Fitting a helical minibinder to a bacterial cupin

This site, on a bacterial cupin type-2 domain-containing protein, poses a problem of mixed chemistry. Its strands display valines, tyrosines and a methionine, while charged and polar groups lie around them. A binder has to cover the greasy surface without leaving those groups poorly paired.

Target sequence: MPNRPSAVATVQEDNDRVRVTEHRFASGAETTPHVHQWDYVVVPQTDGELLIIEPDGNEVRARLTRGQSYYRQAGVNHNVINVGGGELVFIEVEMKAHPIADKM

Starting binder sequence: SSRRKKMKKWAEALADMFDKGVAKLEKLREKRKKEGDESDEEVEAKFNKLYNVGAKKASKVYLALLEAADDEDIDFSKAFSKALEEFEEEVEKS

In silico complex, binder last:
């Protein structure tokens, strides 16, 4: 039975303003499907390649470049998989002032 | 430990920048709705691009954090105030 390893999430800060989490992916590792409750910034610590699977089955490939951050709005629902050949690490900063409920 | 303290300060400064940016974007979005020229989806896509400008500028500060000696103190508030100013200029160019 094939199993993908799980990404290792390490919470580095969690207060009433932000949650900072390190996500470490062995090759082939996945987050499993999840929904983001707040707007967030992703800060890649490594280069890498992700396969992102949305609930409708849509697949998006994204190339990460160390230090090239990007922003996503709350409400994103996806499974994230490291499809590169090496370890992939990024920091995720969730901003609690911008919850899913504030979207028009 | 020193790096973790800097990371915490960086993350809080980033959140401050986005809190201020959201307030500005909400005002601009209301103005666009009153003008009636763009769909809600078009307005949202434009303003998501502005958030990405902020995130990209945060990368420069983060890379500086990674290169700093452990005893060096980085003024994240000042750096992100400058990034917010540049972010606002990008809005005006669009």
């Amino acid at each position: 039975m094939p199993n993908r390893p799980s990404a290792v999430a390490t919470v580095q800060e969690d207060n009433d303003r932000v949650r900072v989490t390190e996500h470490r992916f062995a090759s082939g590792a996945e987050t499993t499907p999840h929904v983001h409750q707040w707007d967030y910034v992703v800060v890649p610590q490594t280069d890498g390649e992700l396969l992102i699977i949305e609930p409708d089955g849509n697949e998006v490939r994204a190339r990460l470049t160390r230090g090239q951050s990007y922003y996503r709005q709350a409400g994103v629902n996806h499974n994230v998989i490291n499809v590169g050949g090496g370890e992939l690490v990024f920091i995720e900063v969730e901003m609690k002032a911008h919850p899913i409920a504030d979207k028009m | 430990s020193s790096r973790r303290k800097k990371m915490k300060k960086w993350a809080e400064a980033l959140a401050d920048m986005f809190d201020k940016g959201v307030a500005k974007l909400e005002k601009l979005r209301e103005k666009r709705k009153k003008e009636g020229d763009e769909s809600d989806e078009e307005v949202e896509a434009k303003f998501n691009k502005l958030y990405n400008v902020g995130a990209k500028k945060a990368s420069k500060v983060y890379l500086a954090l990674l290169e700093a000696a452990d005893d060096e103190d980085i003024d994240f508030s000042k750096a992100f105030s400058k990034a917010l100013e540049e972010f606002e200029e990008e809005v005006e160019k669009s």

The binder has 94 residues and meets the target with helices 1 and 2. All structures and binding effects described here come from computation, not from experiment. Each step mutates the parent, meaning the best design so far, and is judged against it.

What does E12Q/L14Y do? In helix 1, Glu12 hydrogen-bonds to target Asn15 and lies near the like-charged Glu13, while Leu14 rests on target Val41 and Val93. Predicted binding is sharply reduced, and no reliable complex emerges. Tyrosine may bring a hydroxyl onto greasy valines with nothing to pair it, though the two mutations cannot be separated.

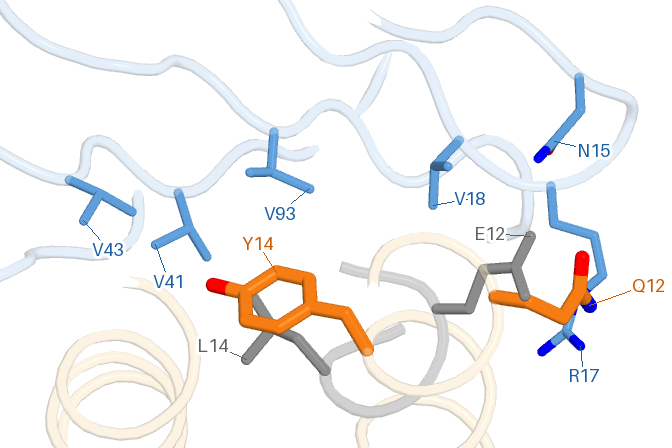
L14Y and E12Q near target Asn15, Val41 and Val93, with old side chains gray, new ones orange and target residues blue. These views use one predicted model apiece and draw its polar contacts as dashes; only those that persist from model to model count as bonds in the text.

How does K56M/Y62F fare? In helix 2, Lys56 grazes target Ser69 and Tyr62 lies against target Val43. The pair is expected to hurt badly, leaving the binder's placement uncertain. Both mutations remove polar groups, but the old contacts do not explain so large a loss.

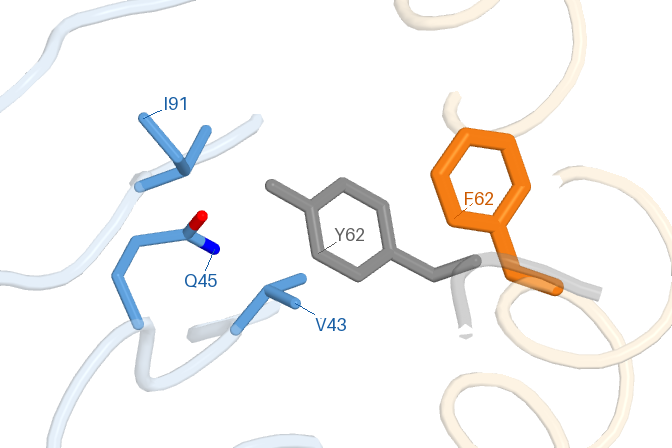
Y62F, overlaid on the parent's pose, near target Val43, Gln45 and Ile91.

What follows from A15G/D16Q/L63F? Ala15 brushes target Arg17 and Val18, Asp16 forms a salt bridge with that arginine, and Leu63 sits on target Gly67. The set is predicted to be strongly deleterious, with no dependable binding geometry. Glutamine gives up the charge pairing and glycine tends to loosen helices, so either could contribute.

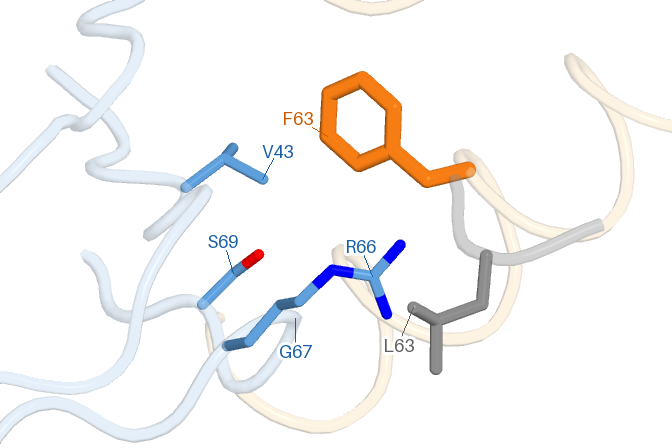
L63F, overlaid on the parent's pose, near target Val43, Arg66 and Gly67.

What about A11I/D16N/F18V? Ala11 lightly touches target Val18, Val20 and Val93, Asp16 pairs with target Arg17, and Phe18 covers target Val41, Tyr71 and Met95. These mutations are predicted to destabilize the complex severely, and the model settles on no clear arrangement. The salt bridge is again forfeited, and valine is probably too short to replace the ring.

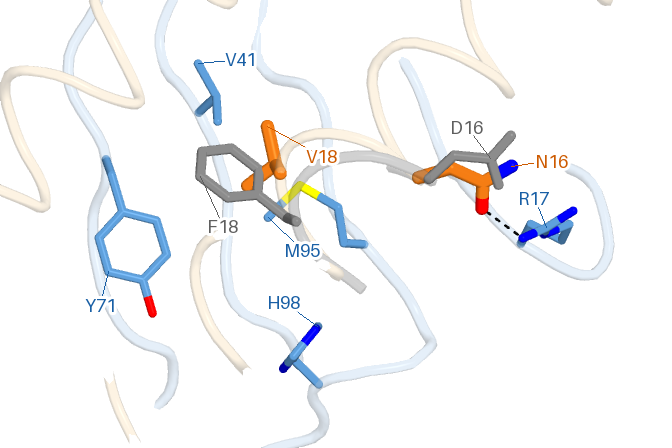
F18V and D16N near target Arg17, Val41, Tyr71 and Met95.

How does the complex respond to Y62R/L63Y? Tyr62 contacts target Val43, and its neighbor Leu63 contacts target Gly67. The change is predicted to impair binding greatly, with no trustworthy docking. Placing a charge where a ring met valine is one plausible cost.

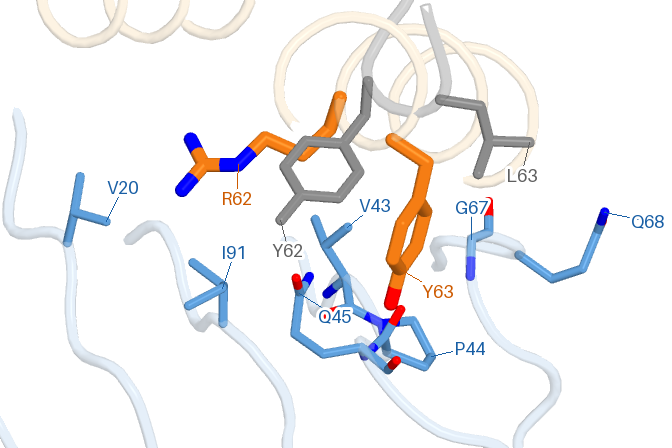
L63Y and Y62R, overlaid on the parent's pose, near target Val43, Gln45 and Gly67.

What happens with L14F/L63F? Leu14 lies on target Val41 and Val93, and Leu63 on target Gly67. Predicted binding is improved, and this design becomes the parent. Phe14 meets target Val93 and Met95, while Phe63 spreads over target Val43, Gln45, Arg66 and Gly67. Binder Met7 gains target Gln12, although Tyr62 leaves target Val43. The larger nonpolar rings probably cover the surface more fully. L63F also appeared in the third step, which suggests that its companions caused the loss there.

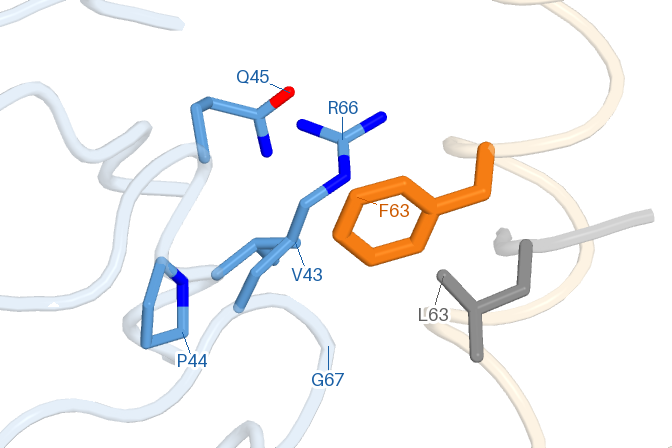
L63F near target Val43, Gln45, Arg66 and Gly67.

What is the effect of Y51P/L66R? Tyr51 leans on target Tyr71, and Leu66 only skims target Gln45. The combination is expected to hurt considerably, and no convincing complex forms. Proline is the likelier culprit, since it removes an aromatic contact and interrupts the backbone hydrogen bonding of helix 2.

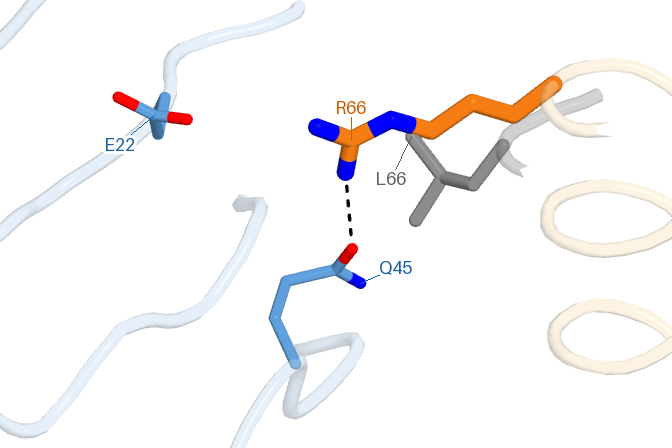
L66R near target Glu22 and Gln45.

Where does K8E/D16N lead? Lys8 is in slight contact with target Glu13, and Asp16 bridges to target Arg17. Predicted binding falls steeply. Glu8 now presses against the like-charged target Glu13, Asn16 offers target Arg17 only a neutral hydrogen bond, and binder Met7 loses target Val20. Both mutations appear to worsen the charge match along helix 1.

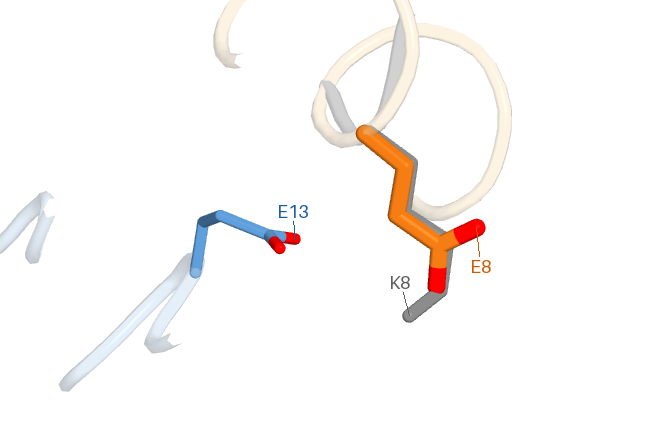
K8E beside target Glu13.

How does A11G/E67R turn out? Ala11 rests against target Glu13, and Glu67 forms a salt bridge with target Arg66. The pair is predicted to be highly deleterious, leaving no well-defined pose. Glycine may weaken helix 1, while the charge reversal would set one arginine against another.

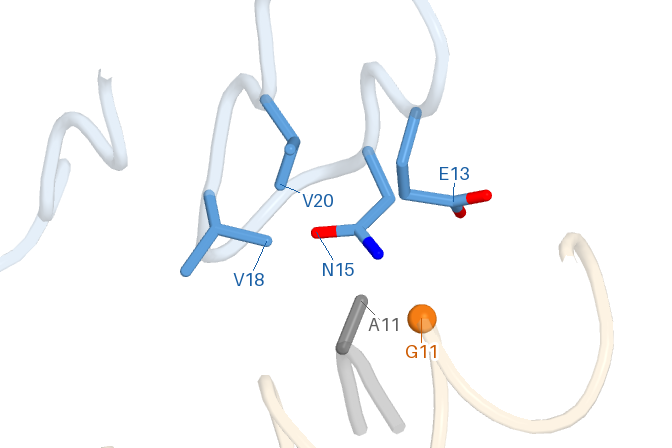
A11G near target Glu13, Asn15, Val18 and Val20.

What comes of E12R/D16K? Glu12 just reaches target Arg17, which is also the salt-bridge partner of Asp16. These mutations are predicted to destabilize the complex greatly, and its geometry becomes uncertain. Replacing both acids with bases next to a target arginine probably turns attraction into repulsion.

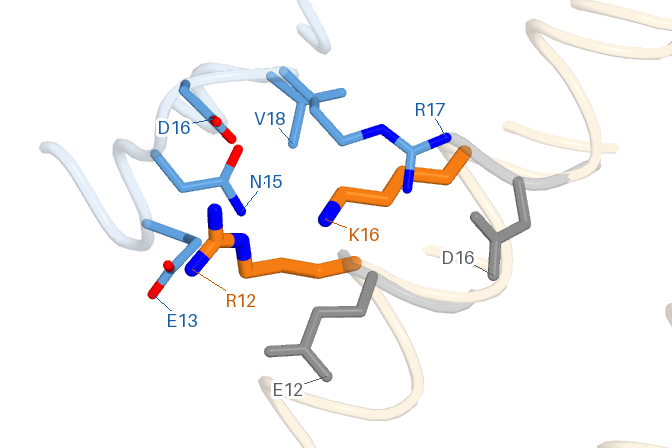
E12R and D16K, overlaid on the parent's pose, near target Glu13, Asn15 and Arg17.

What does A55W/S59T bring? Ala55 nestles against target Val41, Ser69 and Tyr70, while Ser59 touches target Val43 and hydrogen-bonds to target Ser69. Predicted binding is much reduced, with no credible placement of the binder. Helix 2 runs close to the target here, so the added bulk probably cannot fit.

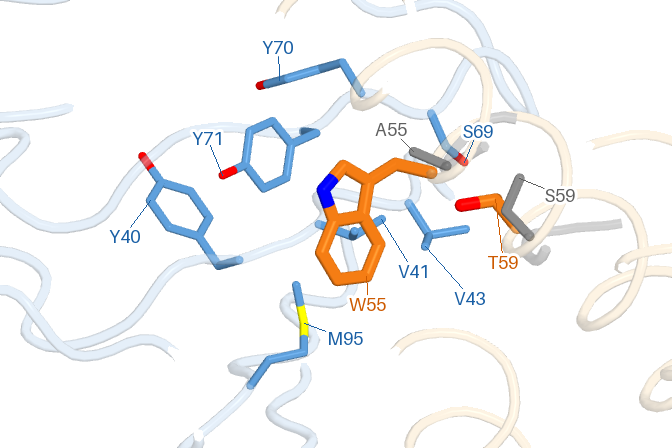
A55W and S59T, overlaid on the parent's pose, near target Val41, Ser69 and Tyr70.

How does A15R/K56Q compare with the parent? Ala15 lies against target Arg17 and hydrogen-bonds to it through the backbone, and Lys56 brushes target Gln68 and Ser69. The change is expected to hurt a great deal, and no reliable structure results. An arginine at binder position 15 could both crowd and repel target Arg17.

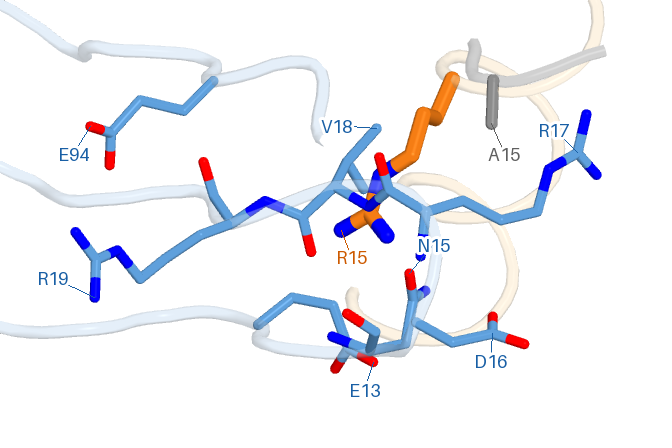
A15R, overlaid on the parent's pose, near target Asn15, Arg17 and Val18.

What happens with Y51M/A55L? Tyr51 contacts target Tyr71, and Ala55 contacts target Val41, Ser69 and Tyr70. The pair is predicted to impair binding. Met51 hardly reaches target Tyr71, and Leu55 meets target Val41 and Tyr71 but no longer Ser69 or Tyr70. Binder Asn52 also loses its hydrogen bond to the backbone of target Tyr71, as though the leucine props helix 2 away.

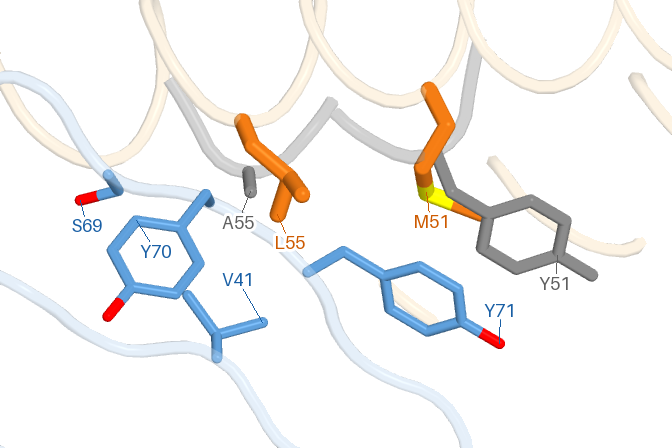
A55L and Y51M near target Val41, Ser69, Tyr70 and Tyr71.

What is the result of E12L/F18M/L66R? Glu12 grazes target Arg17, Phe18 lies on target Met95 and His98, and Leu66 grazes target Gln45. Together they are predicted to stabilize the complex, and all are carried forward. Leu12 makes little contact, Met18 settles on target Tyr71 and Met95, and the binder's new Arg66 hydrogen-bonds to target Gln45. Binder Phe14 gains target Val41, though Glu67 loses its salt bridge to the target's own Arg66. Flexible packing and the added hydrogen bond may both contribute. The result also supports blaming proline for the outcome of Y51P/L66R.

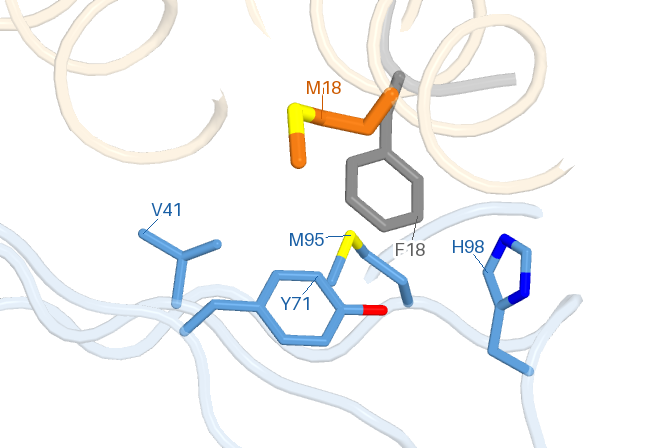
F18M near target Val41, Tyr71, Met95 and His98.

What about D19E/S59G? Asp19 forms a salt bridge with target Arg17 and a hydrogen bond with target His98, while Ser59 touches target Val43 and hydrogen-bonds to target Ser69. The pair is predicted to be beneficial and joins the parent. Glu19 keeps the salt bridge and trades the histidine bond for packing against target Ala97, while Gly59 makes only faint contact. Binder Met7, Phe14 and Tyr62 pick up target Val20, Val18 and Gln45, respectively. The longer acid and the missing side chain may let the helices seat more snugly.

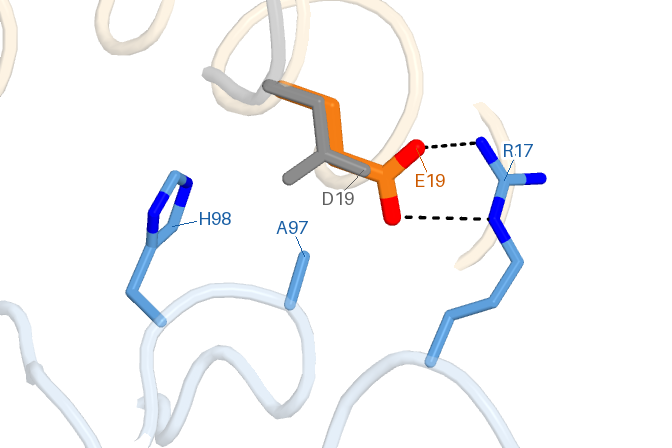
D19E near target Arg17, Ala97 and His98.

How does F14I/E19D fare? Phe14 spans target Val18, Val41, Val93 and Met95, and Glu19 engages target Arg17 and Ala97. Predicted binding is greatly reduced. Ile14 only skims target Val43, and Asp19 holds the salt bridge but not the alanine contact. Binder Trp10 also comes off target Val93. Since earlier parents tolerated Asp19, losing the ring probably matters more.

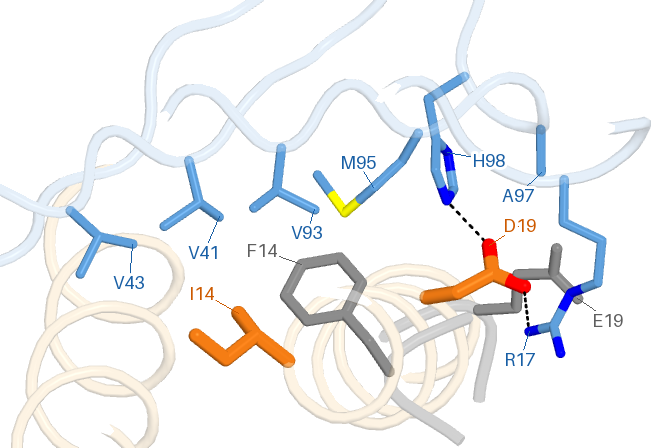
F14I and E19D near target Arg17, Val41, Val93, Met95 and Ala97.

What follows from F14L/A15L/R66K? Phe14 covers target Val18, Val41, Val93 and Met95, Ala15 abuts target Arg17, and binder Arg66 hydrogen-bonds to target Gln45. The set is expected to hurt severely, with no dependable pose. The starting design docked with Leu14, so that reversion may not explain everything, and crowding at position 15 could add to the cost.

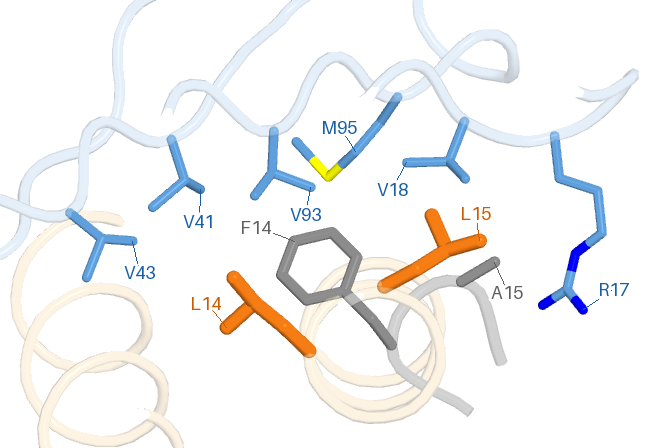
F14L and A15L near target Arg17, Val18, Val41, Val93 and Met95.

What does A55V/R66N do? Ala55 fits among target Val41, Ser69, Tyr70 and Tyr71, and binder Arg66 bonds to target Gln45. The pair is predicted to be strongly deleterious. Val55 loses target Ser69, while Asn66 still hydrogen-bonds to target Gln45. Farther away, binder Lys8 loses its salt bridge to target Glu13, and Met7 slips off target Glu13 and Val20. Valine's branching may shift the whole binder, though the modest local changes do not fully explain the loss.

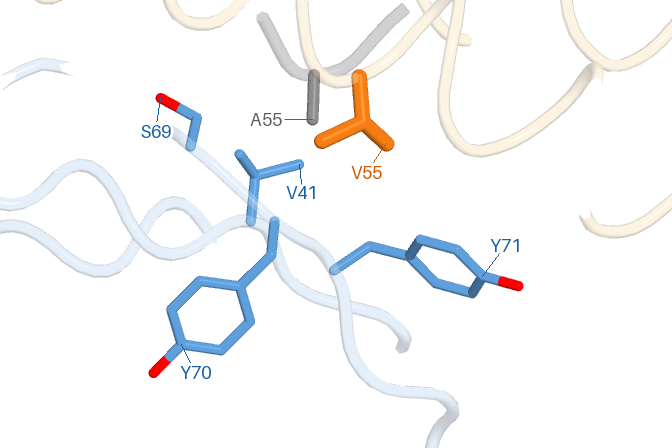
A55V near target Val41, Ser69, Tyr70 and Tyr71.

The best design overall is the one produced by D19E/S59G, which carries E12L/L14F/F18M/D19E/S59G/L63F/L66R relative to the start. Its predicted binding is greatly improved over the starting design, and its interface is modelled with confidence.

Final binder sequence: SSRRKKMKKWALAFADMMEKGVAKLEKLREKRKKEGDESDEEVEAKFNKLYNVGAKKAGKVYFALREAADDEDIDFSKAFSKALEEFEEEVEKS

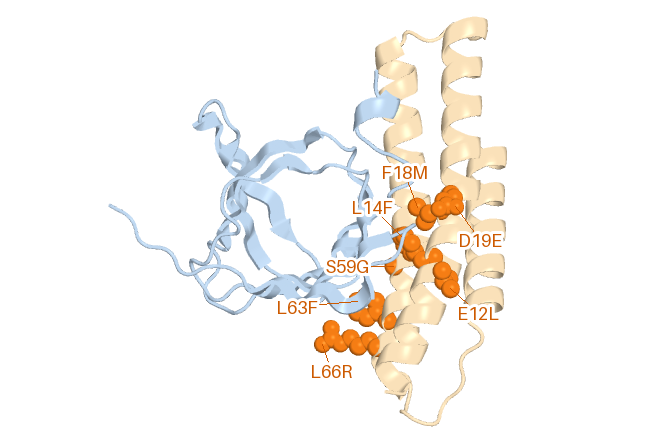
The final complex, with the target pale blue, the binder pale orange and side chains that differ from the start as orange spheres.

Because mutations always came in groups, individual preferences remain inferences. The predictions favor a nonpolar center, with binder Phe14 over target Val18, Val41, Val93 and Met95, flanked by Trp10 and Met18. In helix 2 they favor Phe63 across target Val43 and Gly67, Tyr51 against target Tyr71, and a retained Tyr62. Close approaches seem to need small side chains: alanine at binder positions 11, 15 and 55, and glycine or serine at 59.

Around the rim, the predictions favor complementary polar groups: binder Asp16 and Glu19 for target Arg17, Lys8 for target Glu13, Arg66 for target Gln45, and Asn52 for the backbone of target Tyr71. They disfavor removing the charge at binder position 16, placing like charges near target Arg17 or Glu13, enlarging Ala55, replacing Phe14 with a smaller aliphatic residue, and putting proline into helix 2.